The target was a type II toxin-antitoxin system RelE/ParE family toxin from Alphaproteobacteria.

Target sequence: MRRRIGSGAGPKAVTYRVTLTAKAGRDLVRLADFLAGHNENAARRAGATIKTALRSLARMPTRARRISDDLHEFDLRFGKSGYVVQFRVVQHDVVIARIFHMREDRTSPDD

Starting nanobody, numbered sequentially along the chain: QVQLVESGGGLVQAGGSLRLSCAASRYTSFLAYMAWFRRAPGKEREFVAAIFWDDGSTYYADSVKGRFTISRDHAKNTVSLQMNSLRPEDTAVYYCAIGPSGNPRLTEELVSYWGQGTRVTVSA

Backbone model:
């Protein structure tokens, strides 16, 4: 049973600023180009799903698993596969470093 | 790989008008904006105007508000910059850019792809 939060005034929540790097932007273009060639509706839905997931990192981003000192990883399901978001947390910023399709080779720097 | 091709630069007298165009080689609407930046001689590259692909919202640097208008042609995958009431201080190389739309500020460090630039010269 969840404890009741005080009468309408919730606890103070730290809200992080979410910023995408230039490289994450290039990842997004690569991912969109892959989908749009065959299914524009799927590309549109994937984009909306990614956007929502990135926005959700504005709160409690450190709940995502840590894969190295300052790098976190967040899996996002979409259909039978999904995407992987890698990000760093610096003070009150979430910095999106990379975005991959789950079946991508994550060690490849360019697509 | 996205390629951006600018056109429409040239020489114009102060008070005149010029229209820049930028064509993107691939559809890039996935959480993206298209923008214009400019670099005047001896200065850092600065933001001019942006249009967000998904909702069509626009943003302008204070120095160009009311004089410049950014627009898009969805069918041709192009963005244009109509520049009116040009001043000598608008003299610069103008660059087309694509970047991710989720950022709170539109800075050159966060741009993903750049065009080669087109020169605009405004004579007194």
């Amino acid at each position: 049973m969840r404890r009741r939060i005080g009468s309408g005034a919730g606890p103070k929540a730290v809200t992080y600023r979410v910023t995408l790097t230039a490289k994450a932007g290039r990842d997004l273009v690569r991912l969109a180009d892959f989908l749009a060639g065959h299914n524009e509706n799927a590309a549109r839905r994937a984009g909306a799903t990614i956007k929502t997931a990135l926005r959700s990192l504005a709160r409690m981003p450190t709940r995502a698993r840590r894969i190295s000192d300052d790098l976190h990883e967040f899996d996002l399901r979409f259909g039978k596969s999904g995407y992987v978001v890698q990000f760093r947390v610096v003070q009150h910023d979430v910095v999106i470093a990379r975005i991959f399709h789950m079946r991508e080779d994550r060690t490849s720097p360019d697509d | 790989q996205v390629q951006l091709v600018e056109s429409g630069g040239g020489l114009v007298q102060a008070g005149g008008s010029l229209r820049l165009s930028c064509a993107a080689s691939r559809y890039t609407s996935f959480l993206a904006y298209m923008a214009w930046f400019r670099r005047a001689p001896g200065k850092e590259r600065e933001f001019v105007a942006a249009i967000f692909w998904d909702d069509g919202s626009t943003y302008y640097a204070d120095s160009v508000k009311g004089r410049f208008t950014i627009s898009r042609d969805h069918a041709k995958n192009t963005v244009s910059l109509q520049m009116n009431s040009l001043r000598p201080e608008d003299t610069a190389v103008y660059y087309c850019a694509i970047g991710p739309s989720g950022n709170p500020r539109l800075t050159e460090e966060l741009v993903s792809y750049w065009g080669q630039g087109t020169r605009v010269t405004v004579s007194a």

Every structure and every change in binding came from prediction, not measurement.

Benchmarked against the starting nanobody, the design with P104T and S112Y ranked far lower for predicted binding. In the binder's CDR3 loop, Pro104 had rested against target Arg17, while Ser112 had hydrogen-bonded to the backbone of target Ala22 and Arg26. The variant could not be placed reliably on the target. Tyrosine may have been too bulky so close to a helix, though the two edits were not separated.

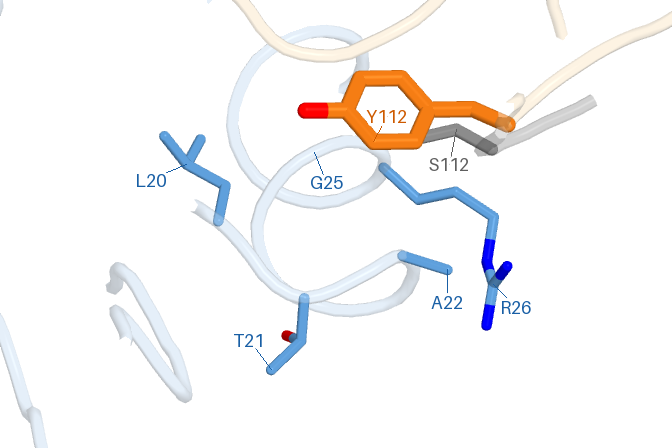
S112Y beside target Ala22, Gly25 and Arg26, with the old side chain gray, the new one orange and target residues blue. Dashes in these pictures mark polar contacts in a single prediction; the text follows the consensus of the predictions, so the two can differ.

Carrying N103D and S112D, the modelled complex appeared far less stable than the starting one. Asn103, also in CDR3, had touched target Thr19 and hydrogen-bonded to the backbone of target Leu20. No dependable binding mode emerged. Unlike asparagine and serine, a charged aspartate side chain cannot donate a hydrogen bond, which could have mattered at either position.

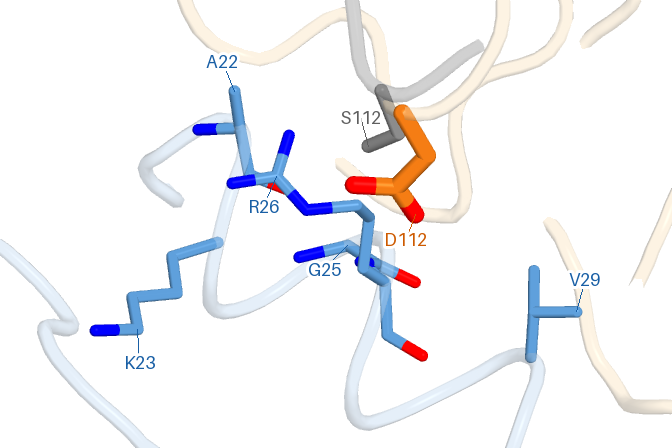
S112D laid onto the earlier design's pose, near target Ala22, Lys23 and Arg26.

Swapping in N103M and V111L left the nanobody a much weaker predicted binder than the start. Binder Val111, in CDR3, had only grazed target Ala22, whereas Asn103 had made a backbone hydrogen bond that methionine's side chain could not replace. That loss was a plausible cause, but the variant's position was too uncertain to confirm it.

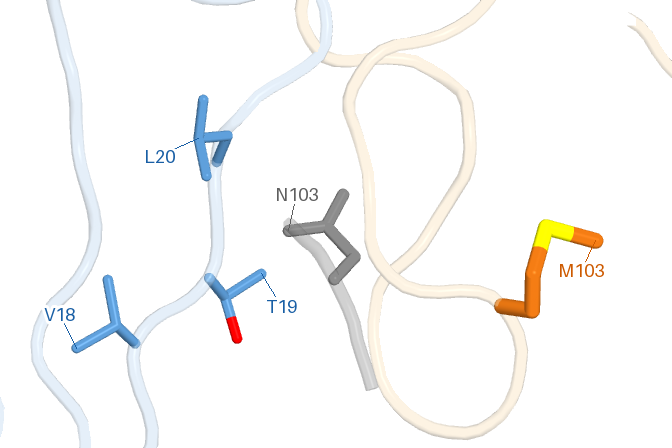
N103M laid onto the earlier design's pose, beside target Val18, Thr19 and Leu20.

Together, S112G and Y113H were predicted to make the binder stick far less tightly than the start. Glycine removed the hydroxyl that binder Ser112 had offered to the target helix, and histidine shrank the neighboring ring that had lain against target Arg26 and Val29. No trustworthy arrangement resulted, perhaps because two adjacent supports had weakened at once.

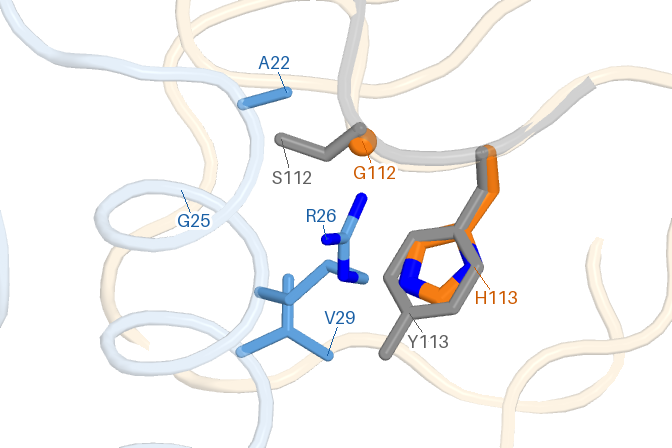
S112G and Y113H laid onto the earlier design's pose, with target Ala22, Gly25, Arg26 and Val29.

Compared with the start, the design with P100F and G102L in CDR3 ranked far higher for predicted binding and became the best design so far. Binder Pro100 had met target Leu20 and Gly25; Phe100 covered Gly25, Leu28 and Val29 on the target helix. Binder Gly102 had scarcely reached target Val18 and Leu20; Leu102 nestled against target Val18, Leu54 and Arg55. The binder shifted, its Ser112 settling against target Ala22 as its Phe30 and Leu31 gave up some contacts. Burying more hydrophobic surface probably explained the gain, though neither edit could be credited alone.

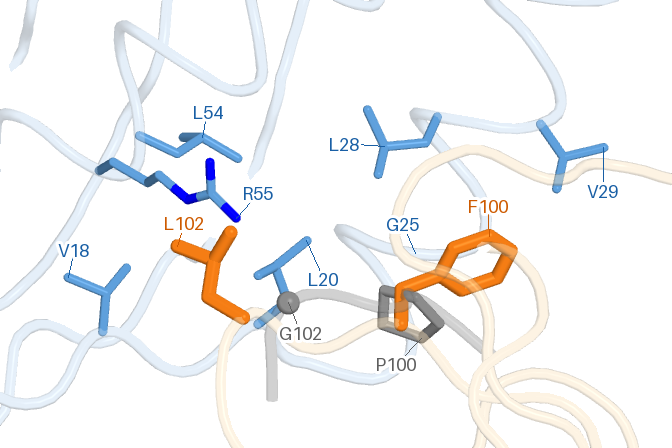
P100F and G102L among target Val18, Gly25, Leu28, Val29, Leu54 and Arg55.

With F30L and Y113H added, the computed complex looked much less stable than the best design so far. Binder Phe30, in CDR1, had leaned on target Gly47 and Ile50, and binder Tyr113 on target Arg26 and Val29. The new contacts could not be read with confidence. Histidine may have covered that helical surface less well than tyrosine, but its effect was not isolated.

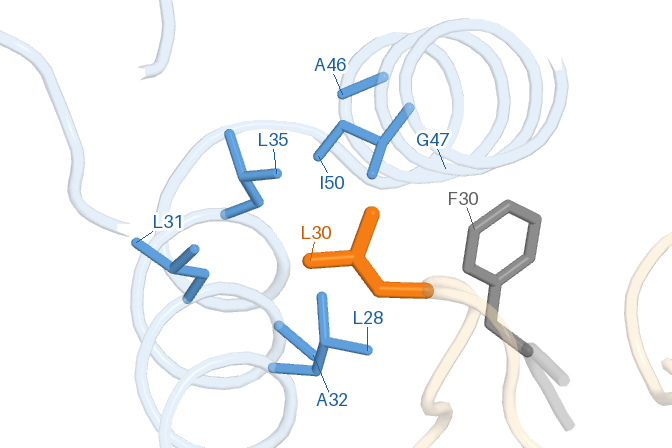
F30L near target Leu28, Ala32, Gly47 and Ile50.

Introducing D54I and S112Y gave a far weaker predicted binder than the best design so far. Binder Asp54, in CDR2, had held no steady contact in that design, while Ser112 had hydrogen-bonded with target Ala22 and Arg26. The variant found no convincing pose. Crowding by tyrosine again seemed a reasonable explanation.

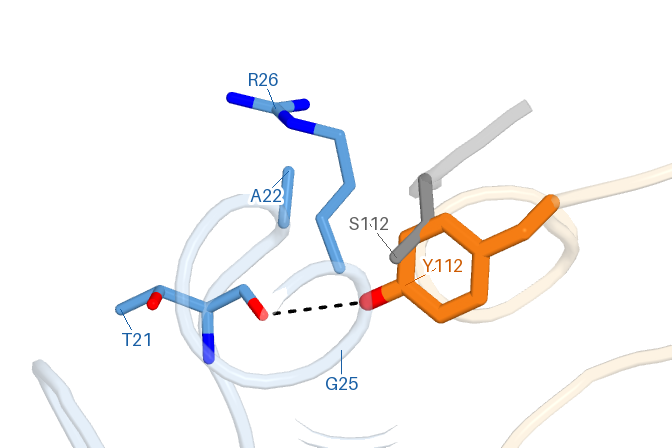
S112Y beside target Thr21, Ala22, Gly25 and Arg26.

The edits L31Y and N103L were expected to make the binder hold on much less tightly than the best design so far. In CDR1, Tyr31 lay against target Lys51 just as leucine had. Binder Leu103 touched target Arg17 but lacked asparagine's hydrogen bond to the backbone of target Val18. Binder Arg105 gained contact with target Thr19, while the Ser112 backbone lost its bond to target Arg26. The added packing apparently did not repay the missing hydrogen bonds.

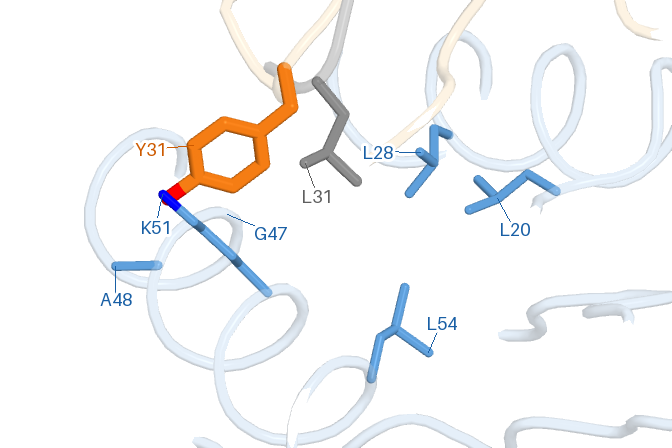
L31Y near target Leu28, Gly47, Lys51 and Leu54.

Set against the best design so far, the N103F design ranked lower for predicted binding. The ring pressed against target Arg17 and Val18, and binder Arg105 again reached target Thr19, but the hydrogen bond to the Val18 backbone was gone. This single edit suggested that the target strand was better served by a polar partner here than by extra hydrophobic bulk.

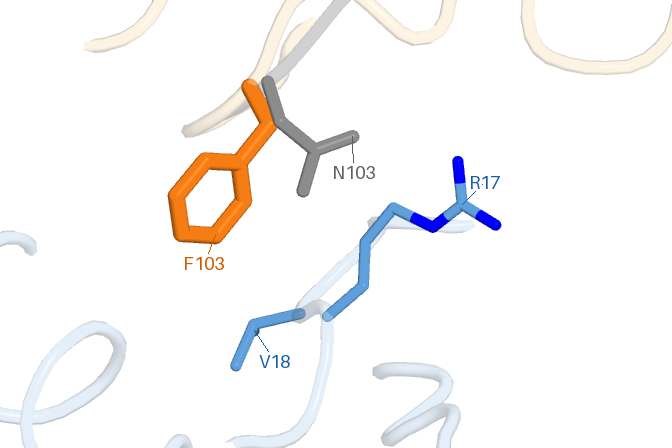
N103F beside target Arg17 and Val18.

Carrying F100P and S112N, the modelled complex appeared far less stable than the best design so far. Restoring proline removed the binder's ring from target Gly25, Leu28 and Val29, and asparagine lengthened the side chain beside target Ala22. Either could have loosened the hold on that helix, and no reliable structure was available to tell them apart.

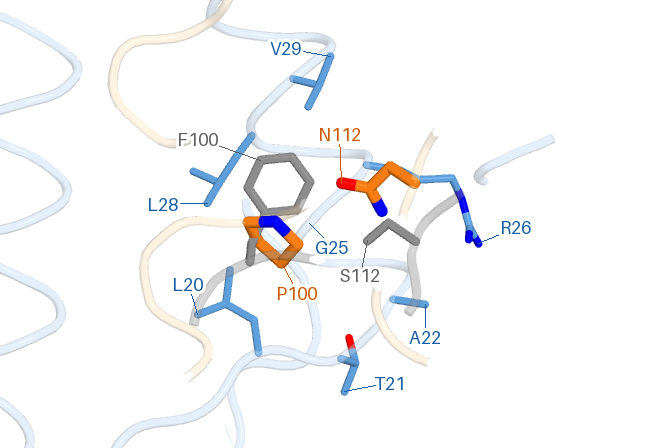
S112N and F100P with target Ala22, Gly25, Arg26, Leu28 and Val29.

Swapping in F100V and L102W left a much weaker predicted binder than the best design so far. Valine offered less reach than phenylalanine toward target Leu28 and Val29, and tryptophan needed more room than leucine had occupied beside target Val18, Leu54 and Arg55. The variant's placement was uncertain, but since both replacements were hydrophobic, size and shape seemed to matter too.

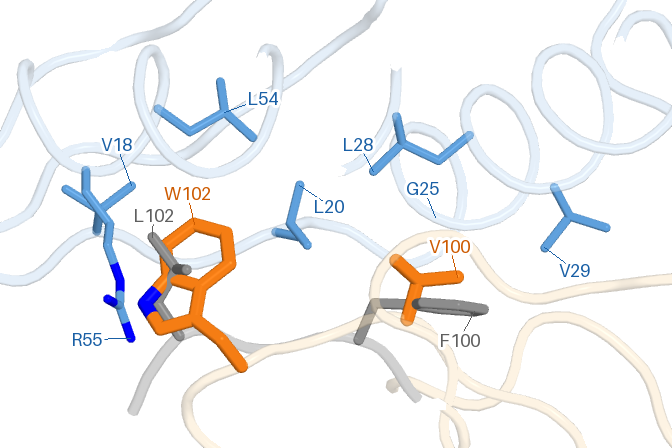
L102W and F100V among target Val18, Leu28, Val29, Leu54 and Arg55.

In the prediction, L102D and S112N made the binder stick less tightly than the best design so far. Binder Asp102 traded leucine's nonpolar contacts for a salt bridge with target Arg55. Binder Asn112 lost serine's hydrogen bonds and merely brushed target Thr21 and Gly25. The pose moved, bringing CDR1 against target Arg44 and Ala32 and taking binder Tyr113 off target Arg26. The new interactions seemingly fell short of what they replaced.

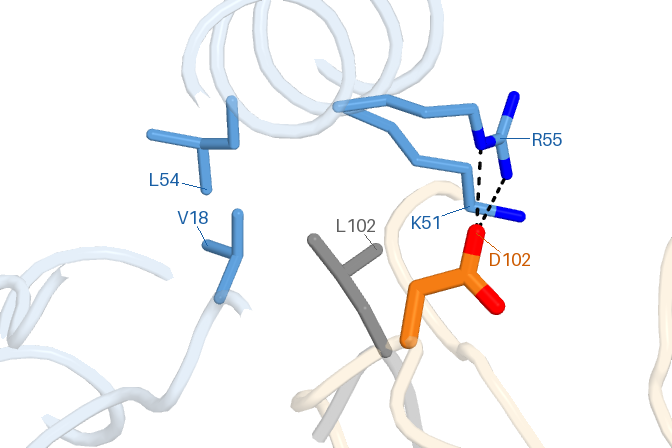
L102D near target Val18, Lys51, Leu54 and Arg55.

Benchmarked against the best design so far, the F30S design ranked higher for predicted binding, and the edit was carried forward. Binder Phe30 had rested on target Gly47 and Ile50, whereas serine only skimmed target Lys51. The contacts did not explain the improvement, although it showed that the ring was dispensable in this design.

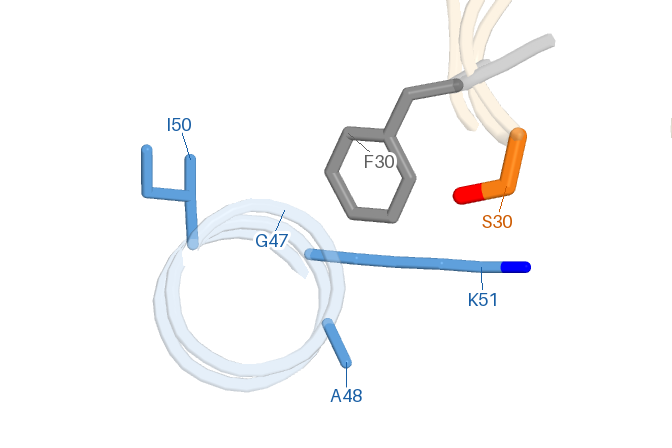
F30S beside target Gly47, Ala48, Ile50 and Lys51.

With L102I and Y113V, the computed complex seemed far less stable than the best design so far. Binder Ile102 kept leucine's contacts with target Val18 and Leu54, touching Arg55 in place of Lys51. Binder Val113, however, lost target Arg26 and hardly reached Val29. The binder's Ser112 backbone also lost its hydrogen bond to target Arg26, although its Leu31 picked up target Ile50. These changes pointed toward the missing tyrosine without clearing isoleucine.

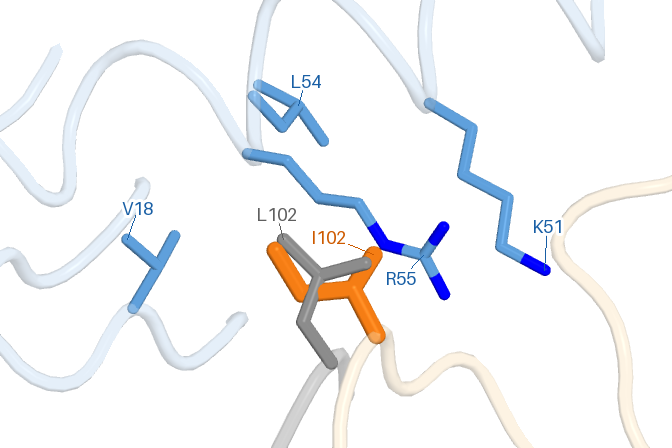
L102I among target Val18, Lys51, Leu54 and Arg55.

Substituting D54Q and S112Y produced a far weaker predicted binder than the best design so far. In that design, binder Asp54 had formed a salt bridge with target Lys51, which neutral glutamine could not preserve. As with every design containing Tyr112, no clear binding mode emerged, consistent with limited space beside target Ala22.

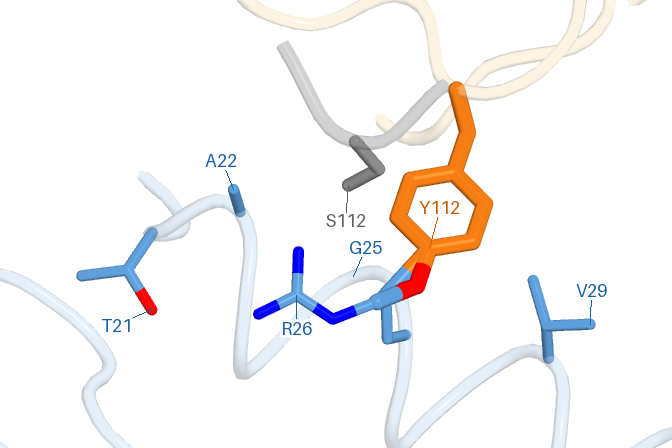
S112Y near target Ala22, Gly25, Arg26 and Val29.

The CDR3 edits L106F and V111L were predicted to make the binder stick more tightly than the best design so far, and both were kept. Binder position 106 had no steady target contact before or after, and Leu111 only brushed target Ala22 and Arg26, much as valine had brushed Ala22. Elsewhere, binder Leu102 and Asn103 gained backbone-to-backbone hydrogen bonds with target Val18. One or both edits may therefore have acted indirectly, settling the loop against the target strand.

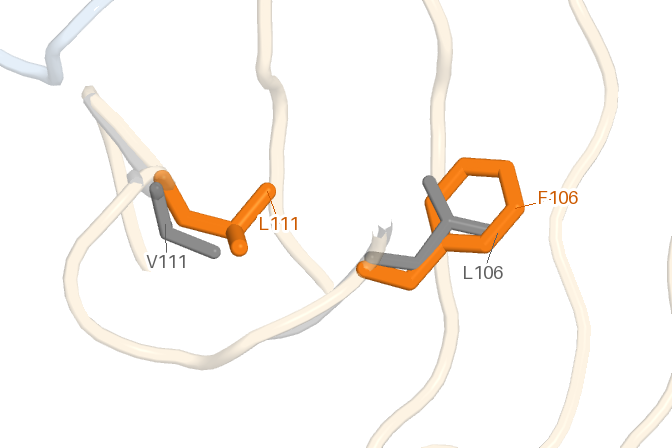
V111L and L106F, with no target residue close enough to be drawn.

The best design overall combined F30S, P100F, G102L, L106F and V111L. It ranked far above the start for predicted binding, with a confidently modelled interface.

Its sequence: QVQLVESGGGLVQAGGSLRLSCAASRYTSSLAYMAWFRRAPGKEREFVAAIFWDDGSTYYADSVKGRFTISRDHAKNTVSLQMNSLRPEDTAVYYCAIGFSLNPRFTEELLSYWGQGTRVTVSA

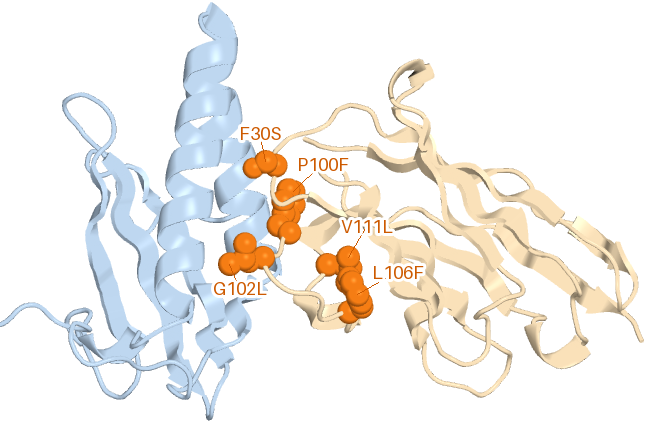
The whole final complex, with the target pale blue, the binder pale orange and side chains that differ from the start as orange spheres.

For this target, the predictions favored a CDR3 that combined fitted hydrophobic side chains with hydrogen bonds to the target backbone. That meant an aromatic ring at binder position 100 over target Gly25, Leu28 and Val29, and a leucine at 102 against target Val18, Lys51, Leu54 and Arg55. It also meant an asparagine at binder position 103 bonding to the target strand at Val18, a small serine at 112 bonding to the target helix at Ala22, and a tyrosine at 113 across target Arg26 and Val29.

Around that core, the favored design kept salt bridges from binder Arg26, Asp54 and Arg105 to target Asp33, Lys51 and Asp93, respectively, with binder Leu31 against target Leu28 and Lys51. Serine was preferred to phenylalanine at binder position 30. The predictions disfavored designs that put hydrophobic or acidic residues at 103, replaced Ser112, shrank the side chains at 100 or 113, or put a charged or very large residue at 102, though most of these cautions rested on paired edits.